# Shaping a nanobody against an Anaerobacillus Fe-S oxidoreductase

The target is an Fe-S oxidoreductase from Anaerobacillus, or possibly one domain of it: MALNLRMDHKTKTWIKKKGNYLTIKTVRVAGCCVGRPIDLLTKVGKPNELKMFHQISLDDITVYVQKGVNFKNDQITLNLFGIGLFKIITAEATSRF

The starting binder is a 118-residue nanobody: QVQLQESGGGLVQPGGSLRLSCAASGSTWNIIMTGWYRQVPGKERELVATIFGESSTSFADSARGRFTISRGNAKNTVYLQMNNLKPEDTAVYYCWSLLTGVFNYRTWGQGTQVTVSS

In silico complex, binder last:
């Protein structure tokens, strides 16, 4: 039922530096392979339509996750990629279908 | 808008080498990072190597010292050179690229099988 967000300390610290909000949504290709990893779309900040998202609070961070999408083990993993000022958060999950 | 095609996988004996290629086509100007994941059936996928820009690279502990990642002269191709291969390196290897915009996301190739077996 509850979504599990996995992230390391550096990822959490970076989100806090950027204002404590993260939005995660998906663009699915219907009928794609069960068990394949899928990457989710990420944006620092709040979504435009809050009602379309679950809100998950973790310490000072609020993460909005798009409703109506099922993930294997109800798990989303966040990673931080990049160098210096050019850092990007990625979100990955596994399609359950 | 970006399509990735892997090649170079195959069967090799322990101690051998393979060079994987990831060729990108389409609207490639938004790509900021390319990397390789590998996945053994029934296990979580493992990040193997990444390249950011021209030469900023990162490696998993399991790959450090044995694998290298580089960009080709045309910059649309990324190579993973795998040396001193071990049976535990057997997996499907996926190329991926990170694209940036209003939302950030990754795109993936279809994967190439690497099998290390005597």

The site consists mostly of strands. Target Phe81, Ile83, Phe86 and Ile88 form a hydrophobic patch that meets all three binding loops, CDR1 to CDR3. CDR3 also pairs its backbone with target Thr42 and reaches the acidic target residues Asp39 and Glu92. Numbering is sequential along each chain and follows no antibody scheme.

All structures and binding outcomes here are computed, with no experiment behind them. Each mutant is built on the baseline, the best design so far, and every substitution is in the binder.

## 1. p.Phe103Trp and p.Tyr105Glu

In CDR3, Phe103 lies against target Thr23, Lys25, Leu41, Thr42 and Lys43, and Tyr105 touches target Leu41. With this pair, predicted binding improves, and the mutant becomes the baseline.

Both new residues keep those contacts, although Glu105 sits near the like charge of target Asp39. Binder Arg106 gains a backbone hydrogen bond to target Leu40. The larger indole may cover its site better, but neither substitution is tested alone.

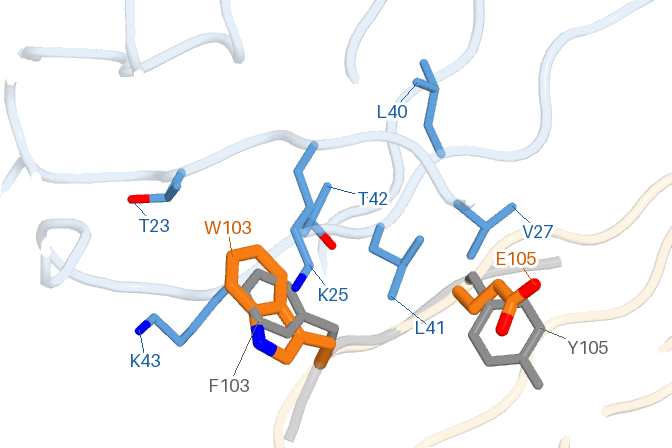
p.Phe103Trp and p.Tyr105Glu, with old side chains gray, new ones orange, and target residues including Lys25, Leu41 and Lys43 blue. These views use one predicted model apiece and draw its polar contacts as dashes; the text follows the consensus of the predictions, so the two can differ.

## 2. p.Ile32Gln and p.Trp103Tyr

Ile32 in CDR1 touches target Phe86 and Ile88, while Trp103 covers the site around target Leu41. This mutant is predicted to bind far more loosely than the baseline.

Tyr103 keeps the same partners, but Gln32 loses target Ile88. A polar amide on the hydrophobic patch, a smaller ring at 103, or both may be responsible.

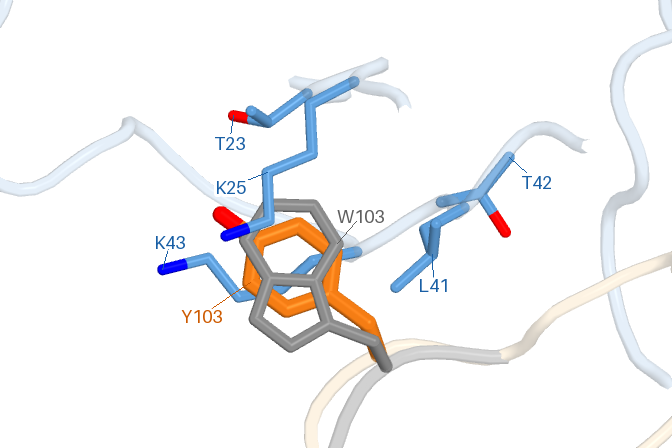
p.Trp103Tyr beside target Thr23, Lys25, Leu41 and Lys43.

## 3. p.Phe52Asp and p.Ser58Asn

In CDR2, Phe52 rests on target Ile83 and Phe86, and Ser58 has no lasting contact. The substitutions greatly destabilize the modelled complex.

Asp52 retains only target Ile83, and binder Ile32 also loses target Phe86. A carboxylate is plausibly a poor replacement for a ring among these nonpolar groups, though Asn58 may contribute.

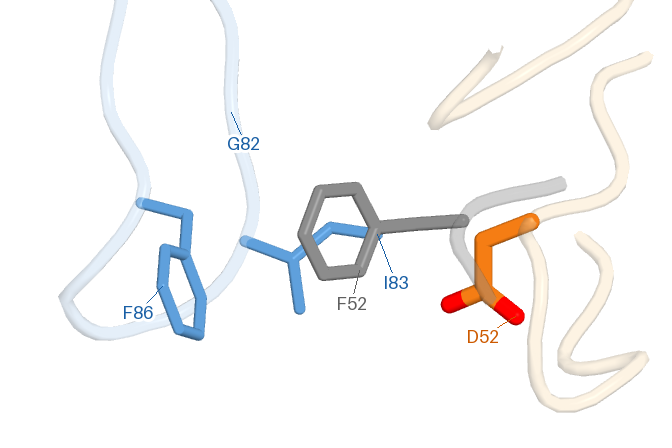
p.Phe52Asp beside target Gly82, Ile83 and Phe86.

## 4. p.Met33His and p.Ser56Tyr

Met33 in CDR1 contacts target Phe81, and Ser56 in CDR2 grazes target Ile83. Grafting this pair onto the baseline greatly loosens its predicted grip.

The mutant cannot be placed reliably on the target, so contacts offer no explanation. Histidine is more polar and less flexible than methionine, and tyrosine much bulkier than serine. Either could disturb the fit.

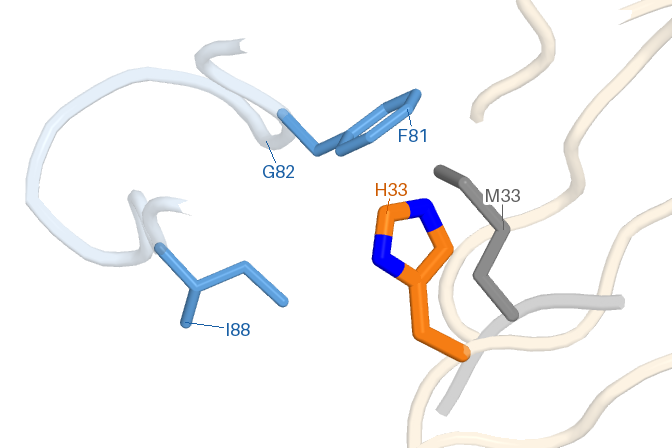
p.Met33His beside target Phe81, Gly82 and Ile88.

## 5. p.Phe52Asp and p.Glu105Arg

Phe52 touches target Ile83 and Phe86, while Glu105 lies on target Leu41 near Asp39. Predicted affinity is roughly retained, and the baseline stays as it is.

Asp52 only brushes target Ile83. Arg105 forms a salt bridge with target Asp39, while binder Arg106 loses its bridge to target Glu92. Gains and losses may cancel, and Phe52 appears replaceable in this setting.

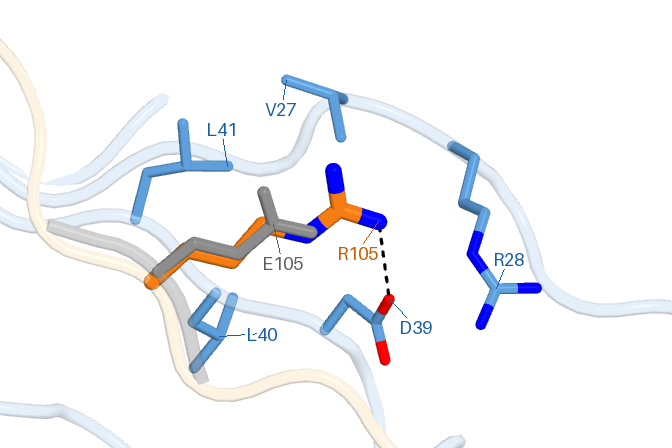
p.Glu105Arg beside target Asp39 and Leu41.

## 6. p.Leu98Gln and p.Glu105Asp

Leu98 in CDR3 sits against target Ile88 and Thr90, and Glu105 against target Leu41. With these substitutions, predicted binding worsens sharply.

No dependable arrangement of the complex emerges. Glutamine may bring unwelcome polarity to a packed position, and the shorter aspartate keeps a negative charge that could repel target Asp39.

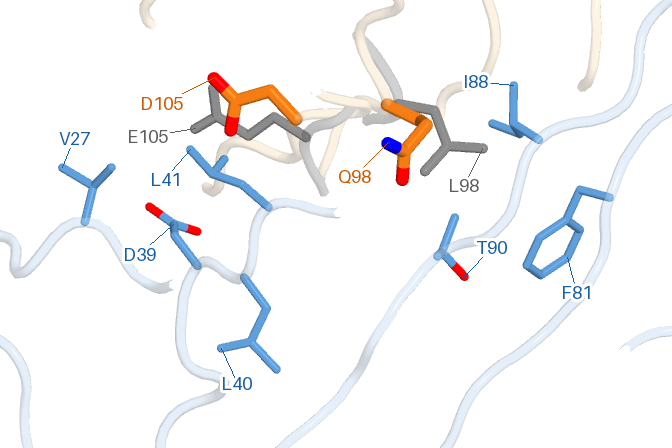
p.Leu98Gln and p.Glu105Asp with target Asp39, Leu41, Ile88 and Thr90.

## 7. p.Thr100Arg and p.Trp103Tyr

Thr100 in CDR3 skims target Phe86 and Ile88, while Trp103 meets target Thr23, Lys25 and Leu41 through Lys43. The mutant is expected to bind far more loosely than the baseline.

Arg100 reaches target Ile88 and Tyr103 keeps its neighbours, but binder Ile32 loses target Phe86. Both mutants carrying Tyr103 fare badly, which suggests a preference for tryptophan without isolating it.

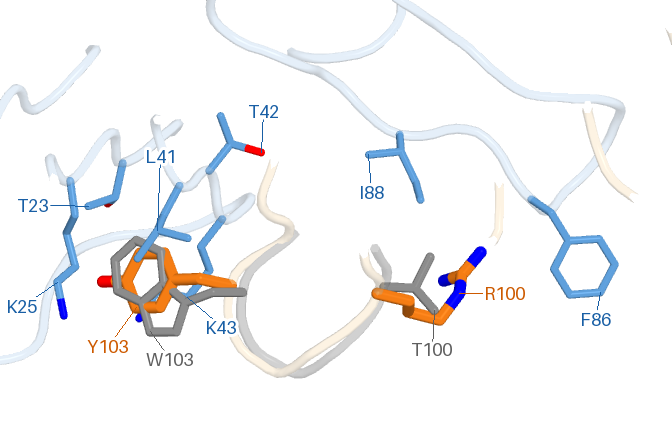
p.Trp103Tyr and p.Thr100Arg with target Lys25, Leu41, Phe86 and Ile88.

## 8. p.Leu98Asp and p.Arg106Phe

Leu98 touches target Ile88 and Thr90. Arg106, also in CDR3, hydrogen-bonds to target Leu40, Asn79 and Thr90, leans on Phe81 and forms a salt bridge with Glu92. The pair strongly destabilizes the computed complex.

The binding geometry is too uncertain to interpret. Burying a charge at 98 is a likely cost, and phenylalanine cannot reproduce arginine's polar side-chain contacts.

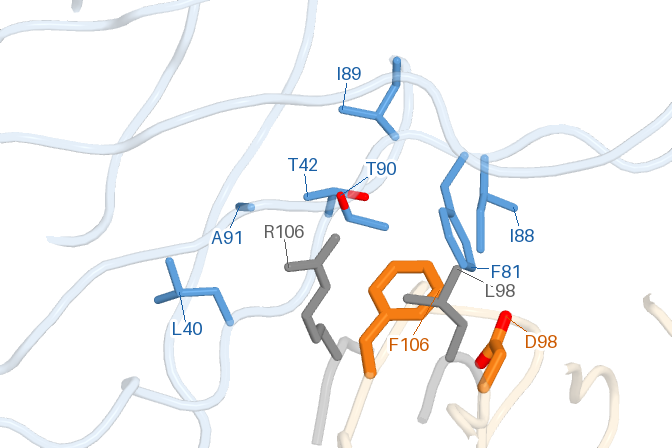
p.Arg106Phe and p.Leu98Asp with target Leu40, Phe81, Ile88 and Thr90.

## 9. p.Ser56Tyr and p.Glu105Pro

Ser56 lies at the edge of target Ile83, and Glu105 touches target Leu41. Adding this pair to the baseline loosens its predicted grip considerably.

The model settles on no trustworthy placement. Proline may distort the stretch between binder residues 104 and 106, which both pair with the target backbone. Tyr56, shared with mutant 4, is also suspect.

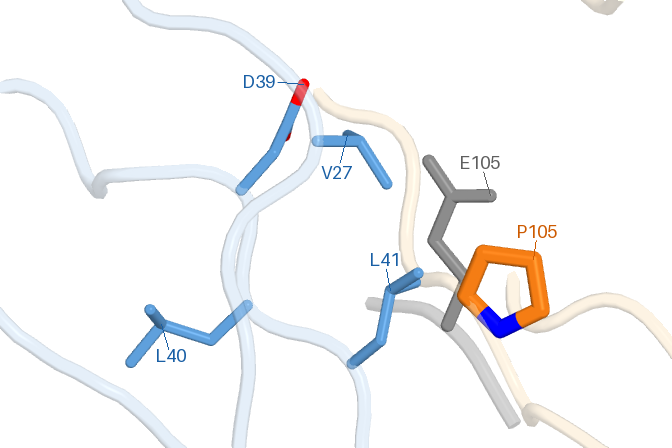
p.Glu105Pro beside target Asp39, Leu40 and Leu41.

## 10. p.Asn104Asp and p.Glu105Asn

Asn104 in CDR3 pairs its backbone with target Thr42 and touches Ile88, while Glu105 contacts target Leu41. Predicted affinity is greatly diminished relative to the baseline.

These contacts survive and the repulsion at 105 disappears, but binder Ile32 loses target Phe86 and binder Arg45 loses a hydrogen bond to target Thr94. A new charge beside target Ile88 may be costly.

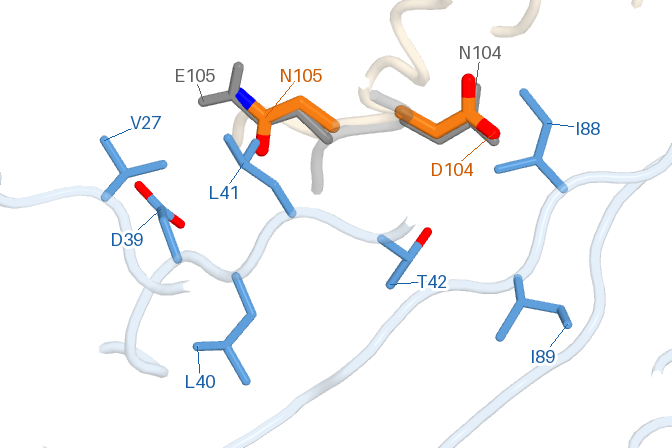
p.Asn104Asp and p.Glu105Asn with target Asp39, Leu41, Thr42 and Ile88.

## 11. p.Leu98Met and p.Thr107Asn

Leu98 meets target Ile88 and Thr90, and Thr107 in CDR3 grazes target Asp39. Here, computed binding worsens greatly.

Met98 keeps both partners, and Asn107 brushes target Arg28. Binder Trp96 loses target Phe81, and binder Ile32 loses target Phe86, so the longer methionine may unsettle the surrounding packing.

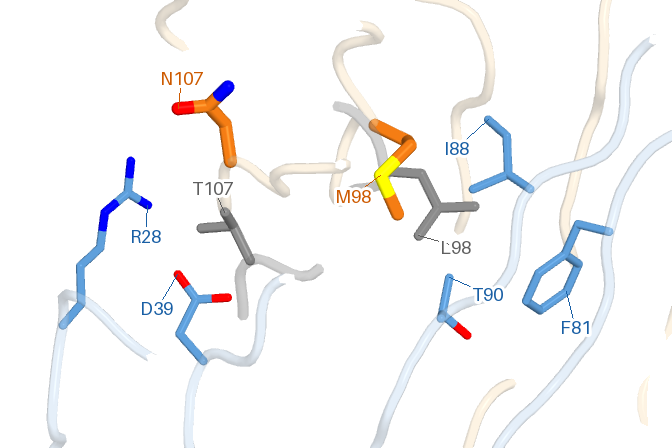
p.Leu98Met and p.Thr107Asn with target Arg28, Asp39, Ile88 and Thr90.

## 12. p.Ile32Leu and p.Asn104Ser

Ile32 touches target Phe86 and Ile88, and Asn104 meets target Thr42 and Ile88. The prediction is for looser binding than the baseline.

Ser104 preserves its contacts, but Leu32 loses target Phe86, and binder Arg106 loses its backbone bond to target Leu40. Shape may matter at 32 even when hydrophobicity is conserved.

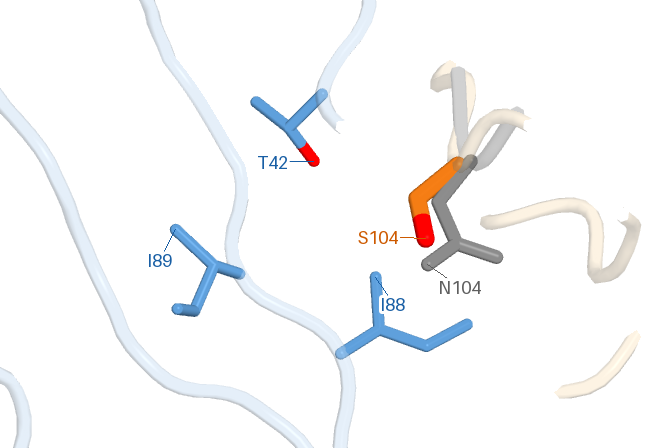
p.Asn104Ser beside target Thr42, Ile88 and Ile89.

## 13. p.Ser56Ile and p.Asn104Ala

Ser56 scarcely reaches target Ile83, while Asn104 engages target Thr42 and Ile88. The substitutions destabilize the modelled complex.

Ile56 now rests on target Ile83. Ala104 keeps the backbone bond but loses target Ile88, and binder Ile32 and Phe52 both leave target Phe86. These losses probably outweigh the added contact.

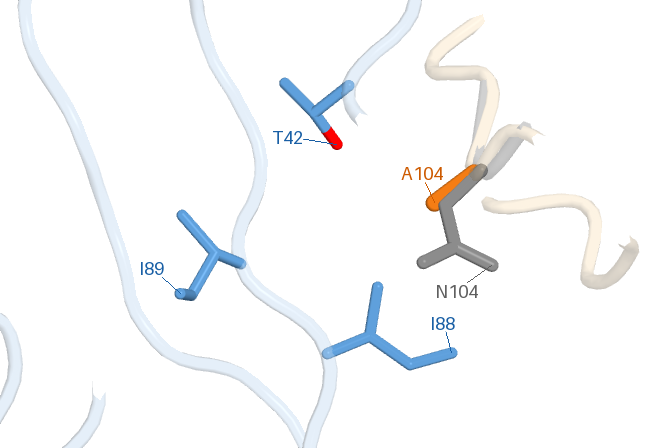
p.Asn104Ala beside target Thr42, Ile88 and Ile89.

## 14. p.Leu98Val and p.Arg106Ser

Leu98 contacts target Ile88 and Thr90, and Arg106 engages target Leu40, Asn79, Phe81, Thr90 and Glu92. Grafting this pair onto the baseline greatly improves its predicted grip, and both substitutions are carried forward.

Val98 keeps its partners, while Ser106 keeps only the backbone bond to target Leu40. Binder Leu47 and Phe52 gain target Phe81, although binder Ile32 loses target Ile88. The smaller side chains may let the surfaces settle together, repaying the lost salt bridge.

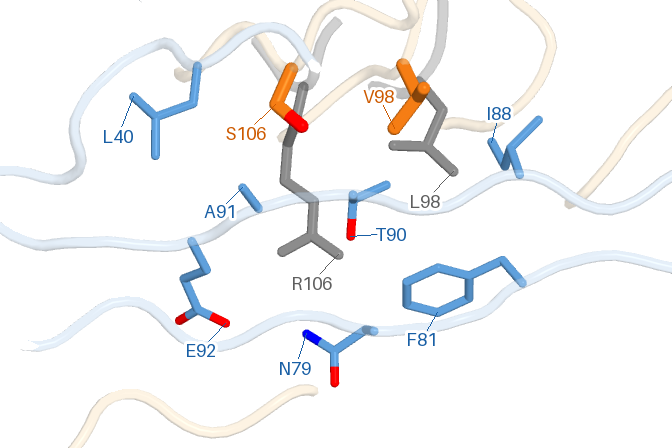
p.Arg106Ser and p.Leu98Val with target Leu40, Phe81, Thr90 and Glu92.

## 15. p.Val102Ile and p.Ser106Lys

Val102 in CDR3 lightly touches target Thr42 and Lys43, and Ser106 pairs with target Leu40. Predicted affinity is diminished relative to the new baseline.

Ile102 remains peripheral. Lys106 restores a salt bridge to target Glu92, but binder Leu47 loses target Phe81, and binder Glu44 loses its bridge to target Arg6. A long side chain at 106 may hinder the closer fit.

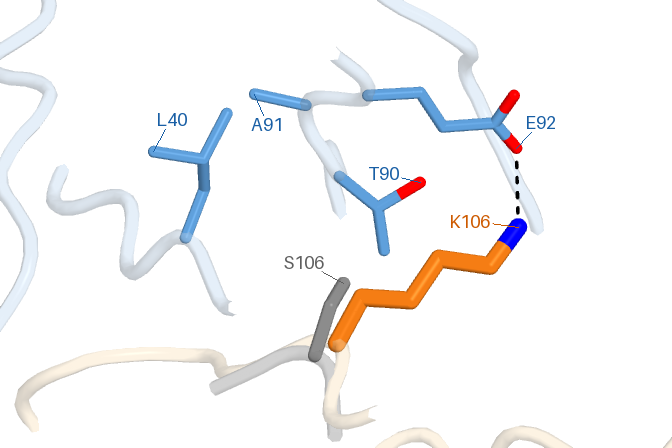
p.Ser106Lys beside target Leu40, Thr90 and Glu92.

## 16. p.Ile32Val and p.Glu105Arg

Ile32 now touches only target Phe86, and Glu105 only target Leu41. With this pair, predicted binding worsens sharply.

Arg105 bridges to target Asp39, while Val32 trades target Phe86 for Ile88. Binder framework residues Glu44 and Arg45 lose their salt bridges to target Arg6 and Glu92, respectively, which suggests a wider change in seating.

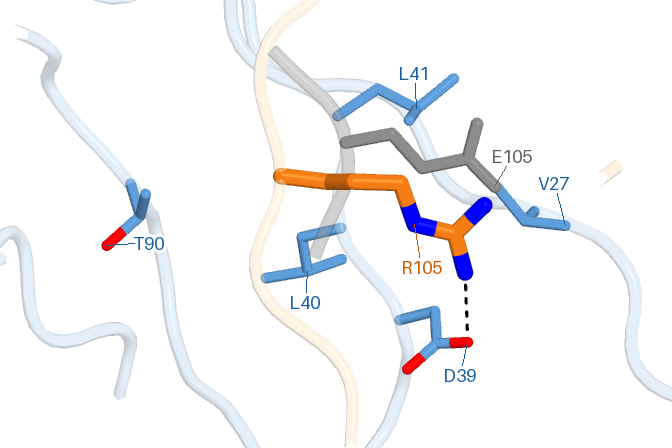
p.Glu105Arg beside target Asp39, Leu41 and Thr90.

## 17. p.Ile32Val and p.Val102Glu

Ile32 rests on target Phe86, and Val102 skims target Thr42 and Lys43. This mutant is predicted to bind far more loosely than the baseline.

Glu102 forms a salt bridge with target Lys43, but the binder shifts. Val32 again leaves target Phe86 for Ile88, and the same framework bridges break. The repetition implicates Val32, though it is never tested alone.

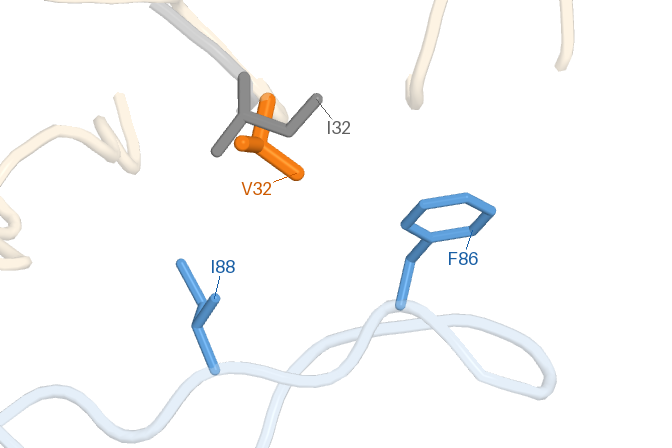
p.Ile32Val beside target Phe86 and Ile88.

## 18. p.Leu99Gln and p.Glu105Arg

Leu99 in CDR3 has no persistent target contact, and Glu105 touches target Leu41. The substitutions stabilize the modelled complex, and the mutant becomes the baseline.

Gln99 likewise finds no steady partner, and Arg105 touches target Leu41 without a salt bridge, so these contacts do not explain the gain. A positive charge may suit the neighbourhood of target Asp39, or glutamine may suit the loop.

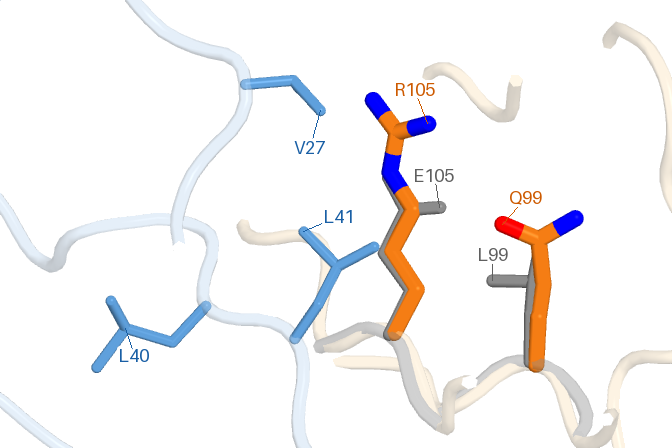
p.Glu105Arg and p.Leu99Gln with target Val27, Leu40 and Leu41.

## The resulting design

The best design overall is mutant 18: QVQLQESGGGLVQPGGSLRLSCAASGSTWNIIMTGWYRQVPGKERELVATIFGESSTSFADSARGRFTISRGNAKNTVYLQMNNLKPEDTAVYYCWSVQTGVWNRSTWGQGTQVTVSS

It differs from the start by p.Leu98Val, p.Leu99Gln, p.Phe103Trp, p.Tyr105Arg and p.Arg106Ser. Its predicted binding is far better, and its interface is modelled with confidence.

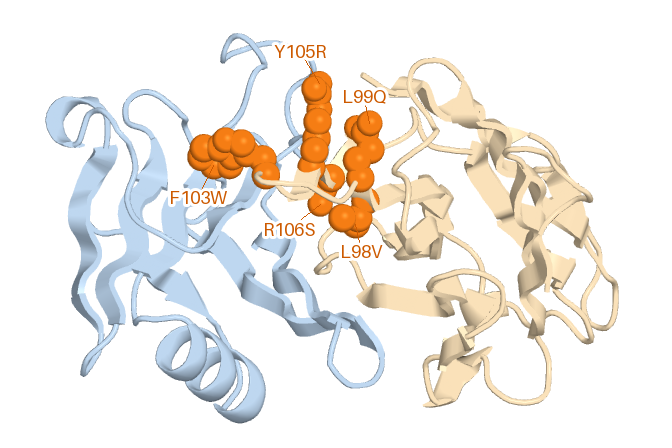
The whole final complex, with the target pale blue, the binder pale orange and side chains that differ from the start as orange spheres.

## What this target wants

The predictions favor a CDR3 whose backbone pairs with target Thr42 and Leu40 through positions 104 and 106. The preferred side chains are a compact hydrophobic valine at 98, a broad tryptophan at 103, asparagine at 104, arginine at 105 and a small serine at 106. Because the substitutions come in pairs, each preference is an inference.

On the hydrophobic patch, the predictions favor binder Ile32 against target Phe86, a contact that many weaker mutants lose. Binder Met33, Leu47, Phe52 and Trp96 supply nonpolar cover for target Phe81, and framework Glu44 and Arg45 complement target Arg6 and Glu92.

The modelled results argue against polar or longer residues at 98, reshaping Ile32, tyrosine at 56 or 103, proline at 105 and bulk at 106. They also caution against adding a salt bridge at the expense of hydrophobic packing and existing framework contacts.